Interviewer: The target is SlyX protein from Acinetobacter: MSSENQLNVEQQKEYAMYPVQEIQRLYMLHQHYQMLLIQIEQLKVENYSLRQKILELSKNTANNKID

The starting nanobody, numbered sequentially along its chain: QVQLVESGGGLVQAGGSLRLSCAASGNIGSVSLVGWYRQTPGSQRELVATISNLRGSDAGNTNYVDSVKGRFTISGDNAKNTVYLQMSSLKPEDTAVYYCNLLTARPFGTRVYNYWGQGTQVTVSS

Modelled complex:
Amino acid sequence: MSSENQLNVEQQKEYAMYPVQEIQRLYMLHQHYQMLLIQIEQLKVENYSLRQKILELSKNTANNKID
Amino acid sequence: QVQLVESGGGLVQAGGSLRLSCAASGNIGSVSLVGWYRQTPGSQRELVATISNLRGSDAGNTNYVDSVKGRFTISGDNAKNTVYLQMSSLKPEDTAVYYCNLLTARPFGTRVYNYWGQGTQVTVSS
Repeated sequence: MSSENQLNVEQQKEYAMYPVQEIQRLYMLHQHYQMLLIQIEQLKVENYSLRQKILELSKNTANNKID
Repeated sequence: QVQLVESGGGLVQAGGSLRLSCAASGNIGSVSLVGWYRQTPGSQRELVATISNLRGSDAGNTNYVDSVKGRFTISGDNAKNTVYLQMSSLKPEDTAVYYCNLLTARPFGTRVYNYWGQGTQVTVSS
């Protein structure tokens, strides 16, 4: 009994034959997913900036009021 | 780790032009979004323009805020890991510190990394 058989069972990767076009499609899908995550982060950056502007404008309005 | 270096700022008269550069050092992933922001004293950073890059598909998608449309053009040179902001018909209200922002993901990763440059001053005299 060789140690190769035990290592093959634990370390053997599953392989399947797939059309190359399907693998390429999955890769492109993952890249589009990554772009969506990036776009979400950009929106968070923009949202933070806009919220700070609103707070700044609220302070200026309060400071300029005469009561 | 990525470092961003902005350059190309300076003093220019109204109606003039400048080109800003944002050079990235280090390994940038194949999916990225670069933005130019600007900030005046006492205000928050505001978005100016963005360019996104999905490696192997196109020259990048661009977006601009209304106040710079028709005057500013964002572009990239992937071979140099550099993004440019061509500014034309400059106005005194364009005076600000301009910052480069990079959002990117590693191959097959789901974490978005966010990098900022140190900024470059643009001053437009009337």

Designer: Every structure and outcome here comes from a model's prediction, not from an experiment.

Interviewer: What does S32L+L33I+G109N do?

Designer: The variant is predicted to bind far worse than the start and has no reliable placement. In the starting binder, CDR1's Leu33 rests on target Ile38, Ser32 grazes it, and CDR3's Gly109 makes a backbone hydrogen bond to target Gln34. Replacing a flexible glycine may strain that loop.

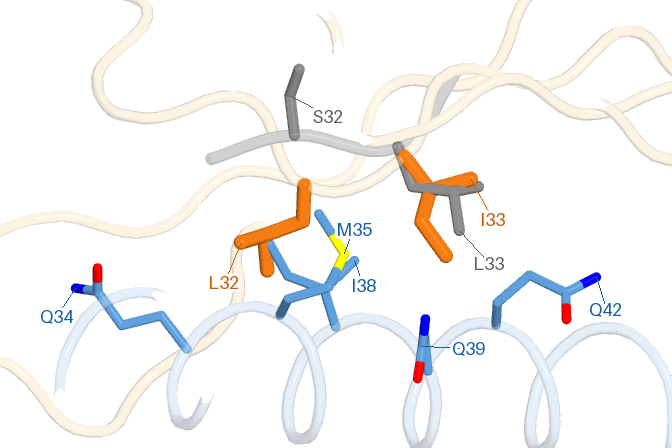
S32L and L33I overlaid on the starting pose near target Met35 and Ile38, with old side chains gray, new ones orange and target residues blue. Each close-up shows one of several predicted models, with close polar atoms joined by dashes; the text follows the consensus of the predictions, so the two can differ.

Interviewer: And R55K+F108G+R111G?

Designer: Predicted affinity falls sharply, with no convincing pose. Neither arginine contributes much contact, but F108G removes the ring lying against target Tyr27, and the added glycines could loosen CDR3.

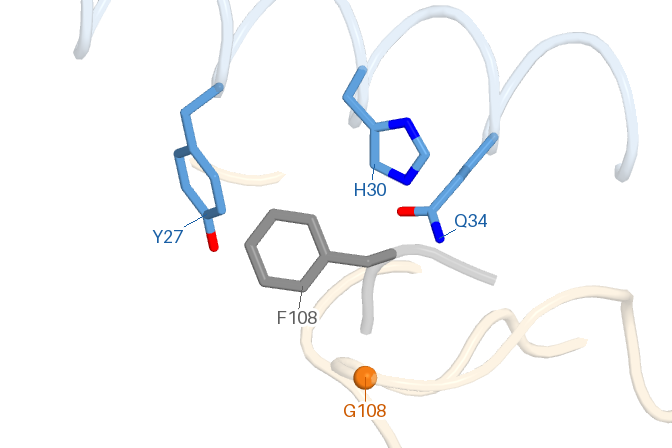
F108G overlaid on the starting pose, with target Tyr27, His30 and Gln34.

Interviewer: What about L103A+A105F+N114H, all in CDR3?

Designer: The modelled interaction gets stronger, making this the reference. Alanine at binder position 105 reaches only target Gln34; phenylalanine also covers hydrophobic Leu37 and Ile38. The binder's His114 hydrogen-bonds to target Glu41, which asparagine only brushed, while Ala103 gives up most of leucine's packing. The pose shifts, and binder Thr50 gains a hydrogen bond to target Gln42. No single change can claim the credit.

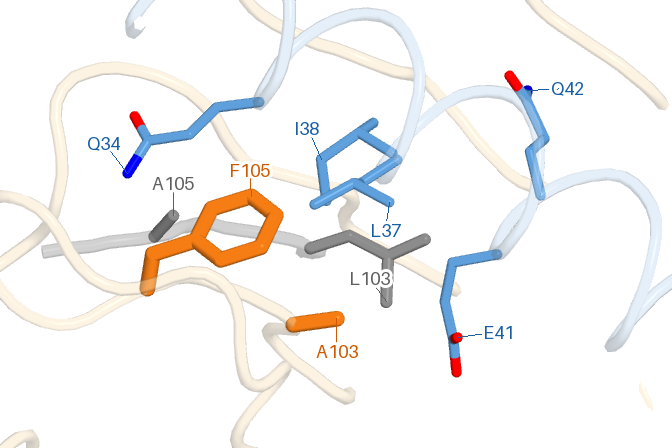
A105F and L103A beside target Leu37, Ile38 and Glu41.

Interviewer: Next is S30T+R106Y+H114N.

Designer: It is predicted to bind much worse, and its pose is uncertain. Binder Ser30 and Arg106 make only glancing contact in the reference, so losing histidine's bond to target Glu41 is one plausible cause.

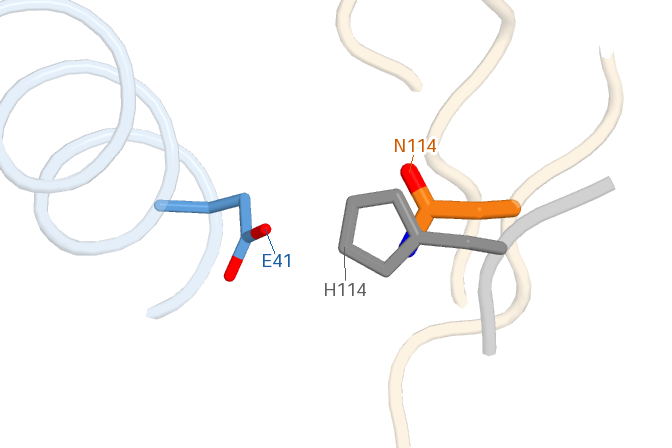
H114N beside target Glu41.

Interviewer: How does S30R+S52I+F108Y fare?

Designer: Predicted affinity rises, and these changes carry forward into a new reference. In CDR2, Ile52 spreads over target Met35, Ile38, Gln39 and Gln42, a partly greasy patch that serine hardly reached. The binder's Arg30 now leans on target Gln31. Its Tyr108 keeps the contact with target Tyr27 and adds a backbone-mediated hydrogen bond with His30.

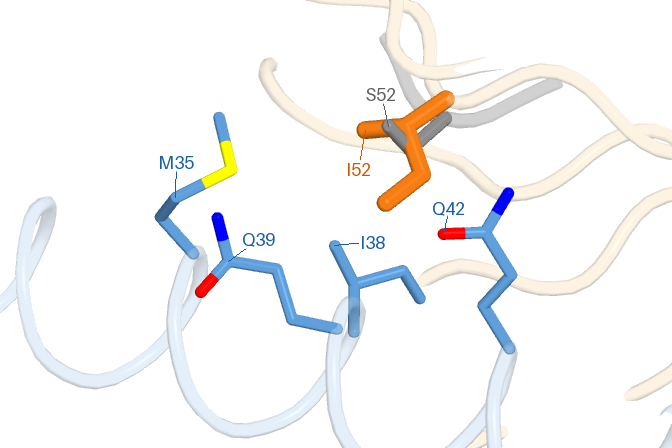
S52I among target Met35, Ile38, Gln39 and Gln42.

Interviewer: Then R30F+V112H+H114N?

Designer: The modelled interaction gets much weaker. Binder Phe30 adds contacts with target Gln24, Tyr27 and Met28, but His112 sits on Met35 and Ile38 instead of Glu41, and Asn114 makes no lasting contact. The new packing apparently cannot replace the hold on that glutamate.

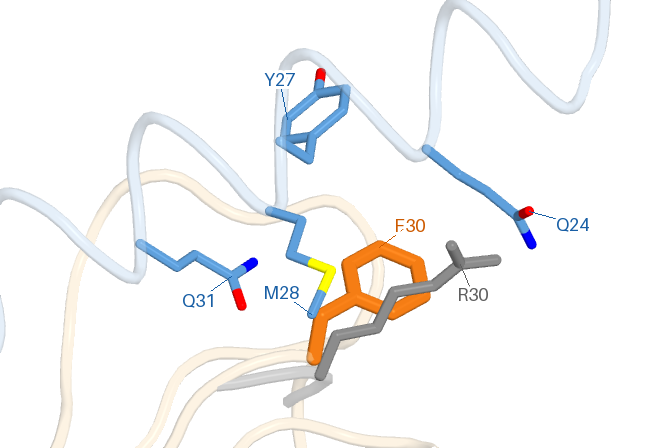
R30F near target Gln24, Tyr27, Met28 and Gln31, with the reference overlaid on the new pose.

Interviewer: What happens with R30S+I52S+F105V?

Designer: This variant is predicted to bind worse. The serines hydrogen-bond to target Gln31 and Gln42, but isoleucine's broad packing is gone and the smaller Val105 no longer reaches target Leu37. Polar bonds seem a poor trade for that hydrophobic coverage.

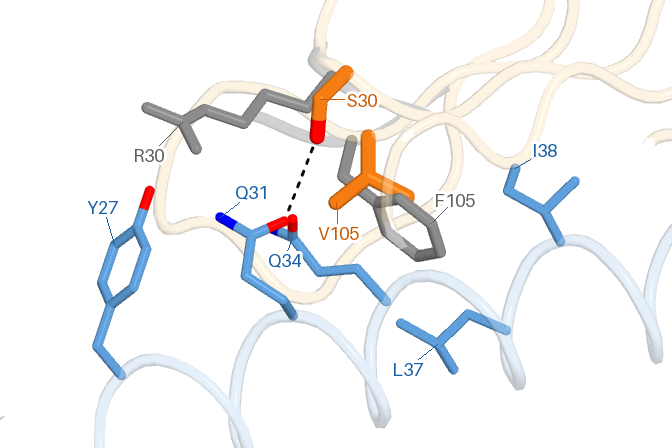
F105V and R30S with target Gln31, Gln34, Leu37 and Ile38.

Interviewer: And R30L+T50N+A103L?

Designer: Predicted affinity drops steeply, and no dependable pose emerges. T50N replaces the threonine bonded to target Gln42. Leucine fits binder position 103 in the starting design, but might now crowd Phe105.

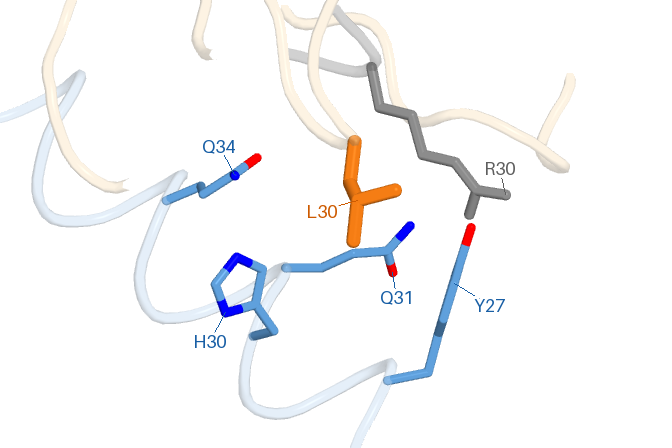
R30L near target Tyr27, His30 and Gln31.

Interviewer: What about L33F+Y108T+T110R?

Designer: It is predicted to bind far worse. Binder Phe33 extends to target Val45, but Thr108 loses target Tyr27 and His30, and Arg110 only skims Tyr33 and Leu37, where threonine sat snugly. Hydrogen bonds to target Gln42 disappear too. A long, charged side chain probably suits that hydrophobic spot poorly.

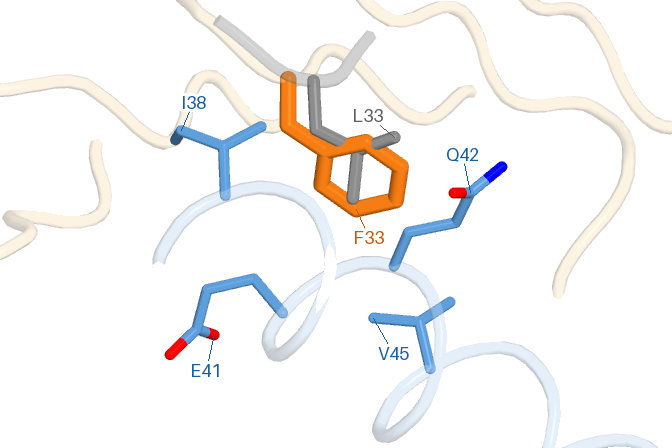
L33F beside target Ile38, Glu41, Gln42 and Val45.

Interviewer: Now L33V+G109T+T110S.

Designer: The modelled interaction weakens greatly, leaving no trustworthy pose. Valine has less reach than the leucine spanning target Ile38, Glu41 and Gln42, and serine lacks threonine's methyl group for packing near target Tyr33 and Leu37. A branched residue replacing binder Gly109 may also distort the loop.

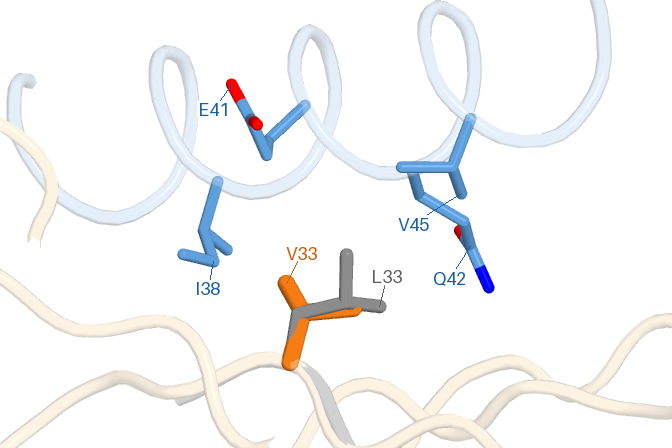
L33V overlaid on the reference pose near target Ile38, Glu41 and Gln42.

Interviewer: How about T50D+F105W+Y108D?

Designer: Predicted affinity falls a long way, and the binder docks differently. Its Asp50 bonds to target Tyr27 and Gln31 instead of Gln42, Trp105 lands on target Leu36 and Gln39, and Asp108 finds no stable partner. Extra bulk and new negative charges may be incompatible with the earlier arrangement.

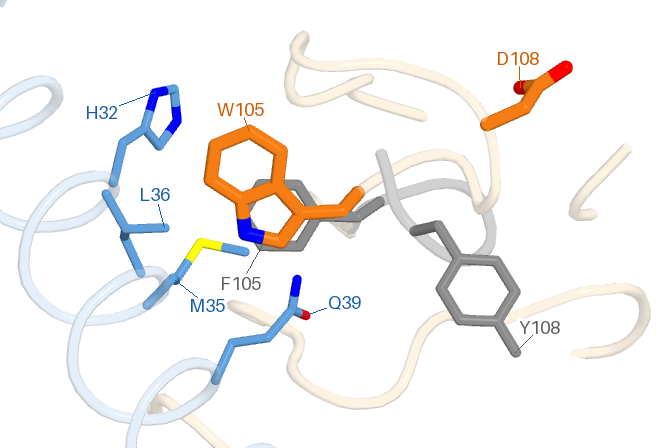
F105W and Y108D with target Met35, Leu36 and Gln39, the reference overlaid on the new pose.

Interviewer: And V31T+T50V+F105Y?

Designer: This one is predicted to bind much worse. Binder Val50 still touches target Gln42 but has no hydroxyl to bond with it, and framework Asn61 loses its bond there too. Thr31 lets go of target Gln34, and Tyr105 of target Leu37. Even swaps of similar size can apparently disrupt this surface.

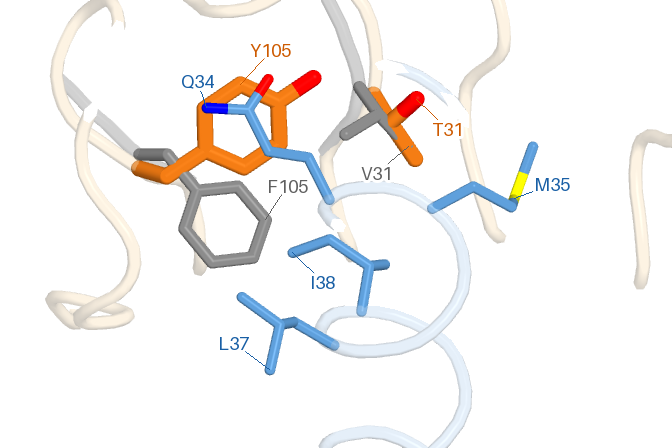
V31T and F105Y with target Gln34, Met35, Leu37 and Ile38.

Interviewer: What does S32F+I51W+G109W give?

Designer: A far weaker modelled interaction, without a credible pose. Binder Ser32 and Ile51 are marginal contacts, while Gly109 bonds to target Gln34 through its backbone. Large rings at these sites could disturb the binder's own loops.

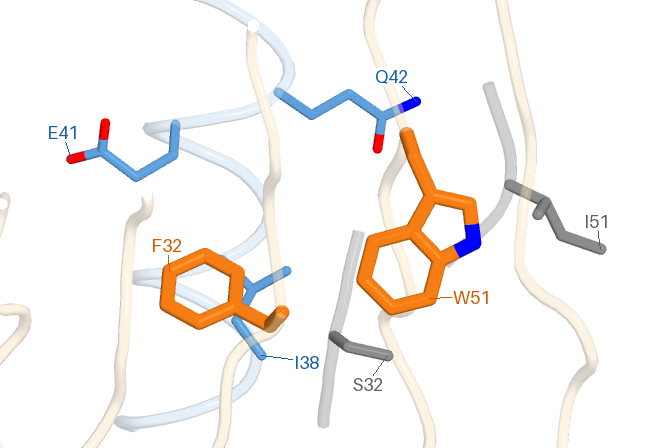
S32F and I51W near target Ile38, Glu41 and Gln42.

Interviewer: Then V31S+I52T+V112H?

Designer: Predicted affinity falls sharply, and the placement is unclear. Binder Val31 and Ile52 both cover target Met35 and Ile38, so making them smaller and polar probably strips that patch from both sides. V112H also replaces the valine against target Glu41.

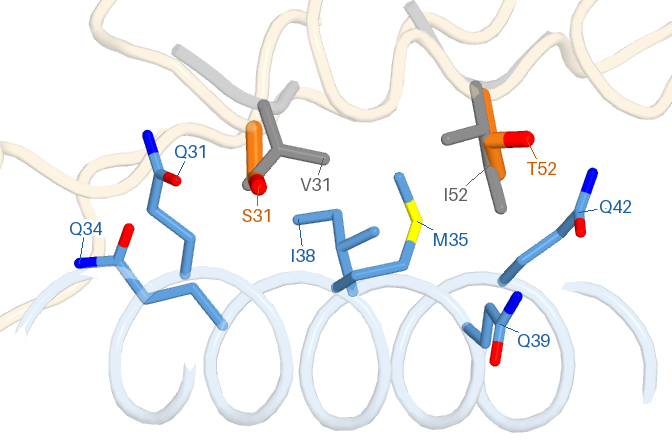
I52T and V31S overlaid on the reference pose around target Met35 and Ile38.

Interviewer: What about R30S+L33M+I51E?

Designer: Predicted affinity is about unchanged, so the reference stays. Methionine, flexible and hydrophobic, keeps leucine's contacts with target Ile38, Glu41 and Gln42. Binder Ser30 hydrogen-bonds to target Gln31 in place of arginine's packing, and Glu51 stays peripheral, like the isoleucine.

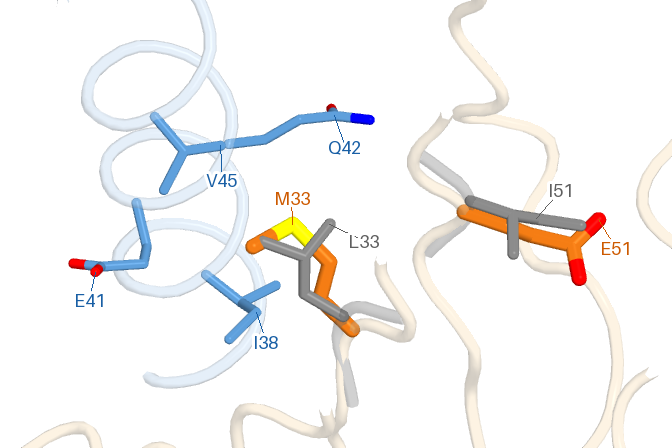
L33M and I51E beside target Ile38, Glu41 and Gln42.

Interviewer: And I51F+A103P+F105I?

Designer: The variant is predicted to bind far worse, with no settled pose. Binder positions 51 and 103 offer little contact, but proline may bend CDR3, and isoleucine lacks the ring that spans target Gln34, Leu37 and Ile38.

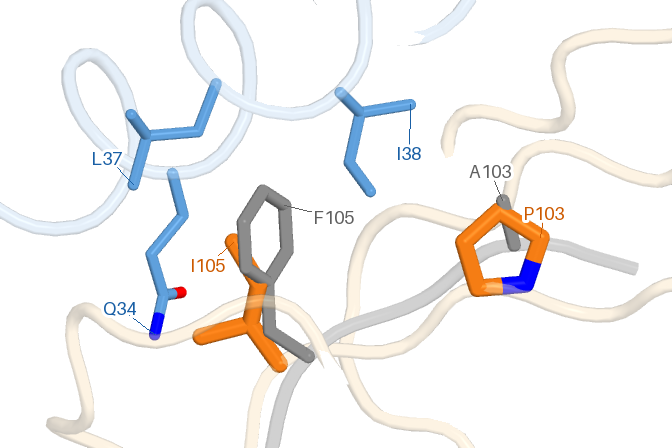
F105I and A103P near target Gln34, Leu37 and Ile38.

Interviewer: How does V31I+F105Y+T110I do?

Designer: The modelled interaction gets weaker. All the changed residues keep their partners, and binder Tyr105 even adds hydrogen bonds to the backbone of target Leu37 and Ile38. The contacts don't explain this decline.

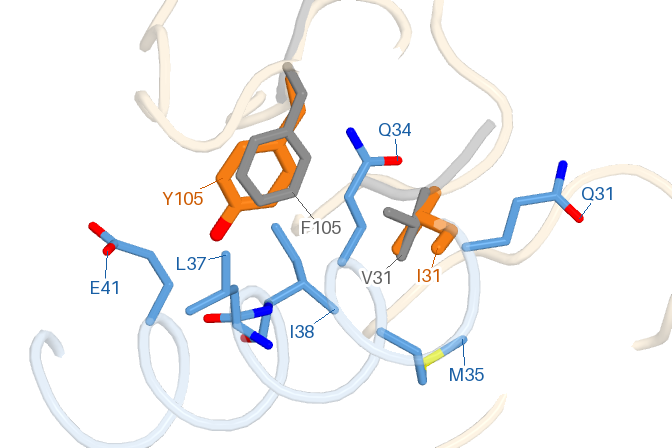
F105Y and V31I with target Gln34, Met35, Leu37 and Ile38.

Interviewer: Next, I52L+F105P+H114V.

Designer: Predicted affinity drops heavily, and no pose is convincing. Proline removes the ring over target Leu37 and constrains the loop, valine cannot reproduce histidine's bond to target Glu41, and leucine reshapes the contact at target Met35. Any of these could contribute.

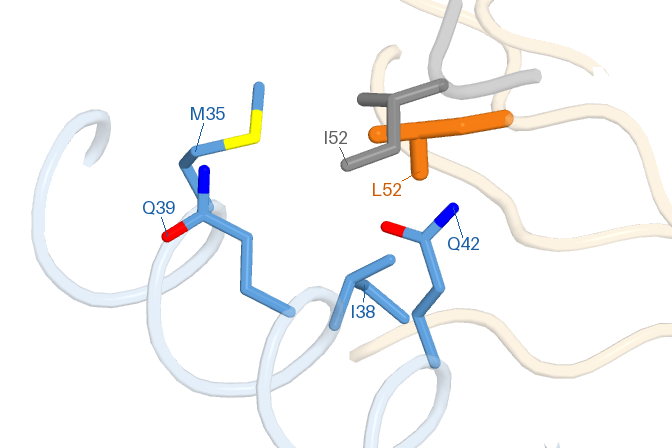
I52L near target Met35, Ile38, Gln39 and Gln42.

Interviewer: And R30S+I52L+F105V?

Designer: It is predicted to bind worse. Binder Leu52 loses target Met35 and only grazes isoleucine's other partners, suggesting that branching matters as well as hydrophobicity. Val105 again misses target Leu37, Ser30 has no consistent contact, and the hydrogen bonds to target Gln42 vanish.

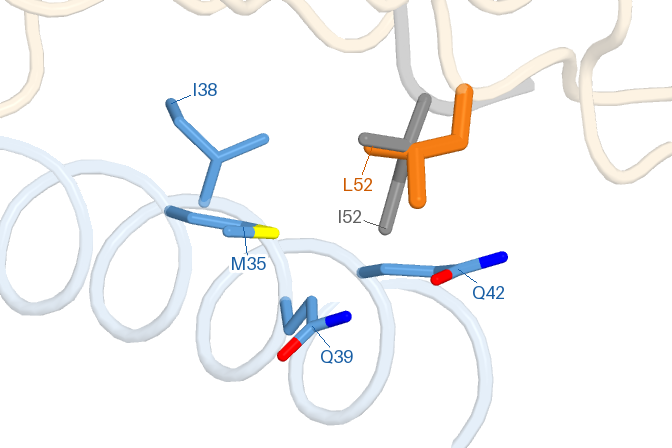
I52L with target Met35, Ile38, Gln39 and Gln42.

Interviewer: Which design comes out best overall?

Designer: The one carrying S30R+S52I+L103A+A105F+F108Y+N114H. It is predicted to bind far better than the start, though confidence in its interface is moderate.

Its sequence is: QVQLVESGGGLVQAGGSLRLSCAASGNIGRVSLVGWYRQTPGSQRELVATIINLRGSDAGNTNYVDSVKGRFTISGDNAKNTVYLQMSSLKPEDTAVYYCNLATFRPYGTRVYHYWGQGTQVTVSS

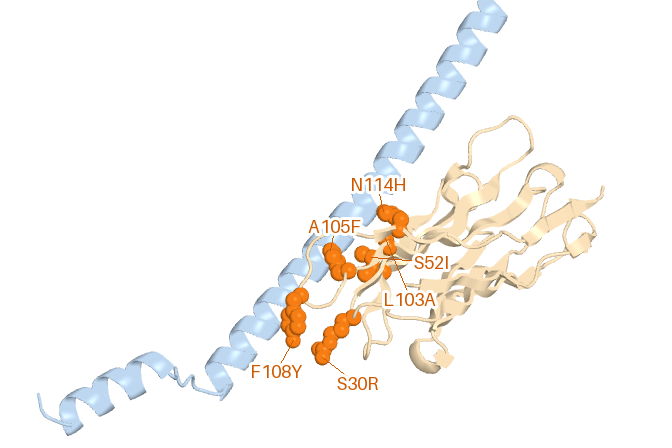
The final complex, target pale blue and binder pale orange, with side chains that differ from the start as orange spheres.

Interviewer: So what does this target want from a binder?

Designer: The predictions favor hydrophobic coverage of its helical patch at Met35, Leu37 and Ile38. On the binder, that means Val31, branched Ile52, aromatic Phe105 and leucine, or perhaps methionine, at 33. Around this core they favor binder Thr50 bonding to target Gln42, His114 and Val112 at target Glu41, a ring at 108 against target Tyr27, Gly109 by target Gln34, and compact Thr110 against target Tyr33 and Leu37. Binder position 30 seems more forgiving.

They disfavor shrinking the core side chains or making them polar, replacing Gly109, and putting proline into CDR3. Extra contacts alone do not ensure higher predicted affinity. Since every variant combines changes, these preferences for individual positions remain inferences.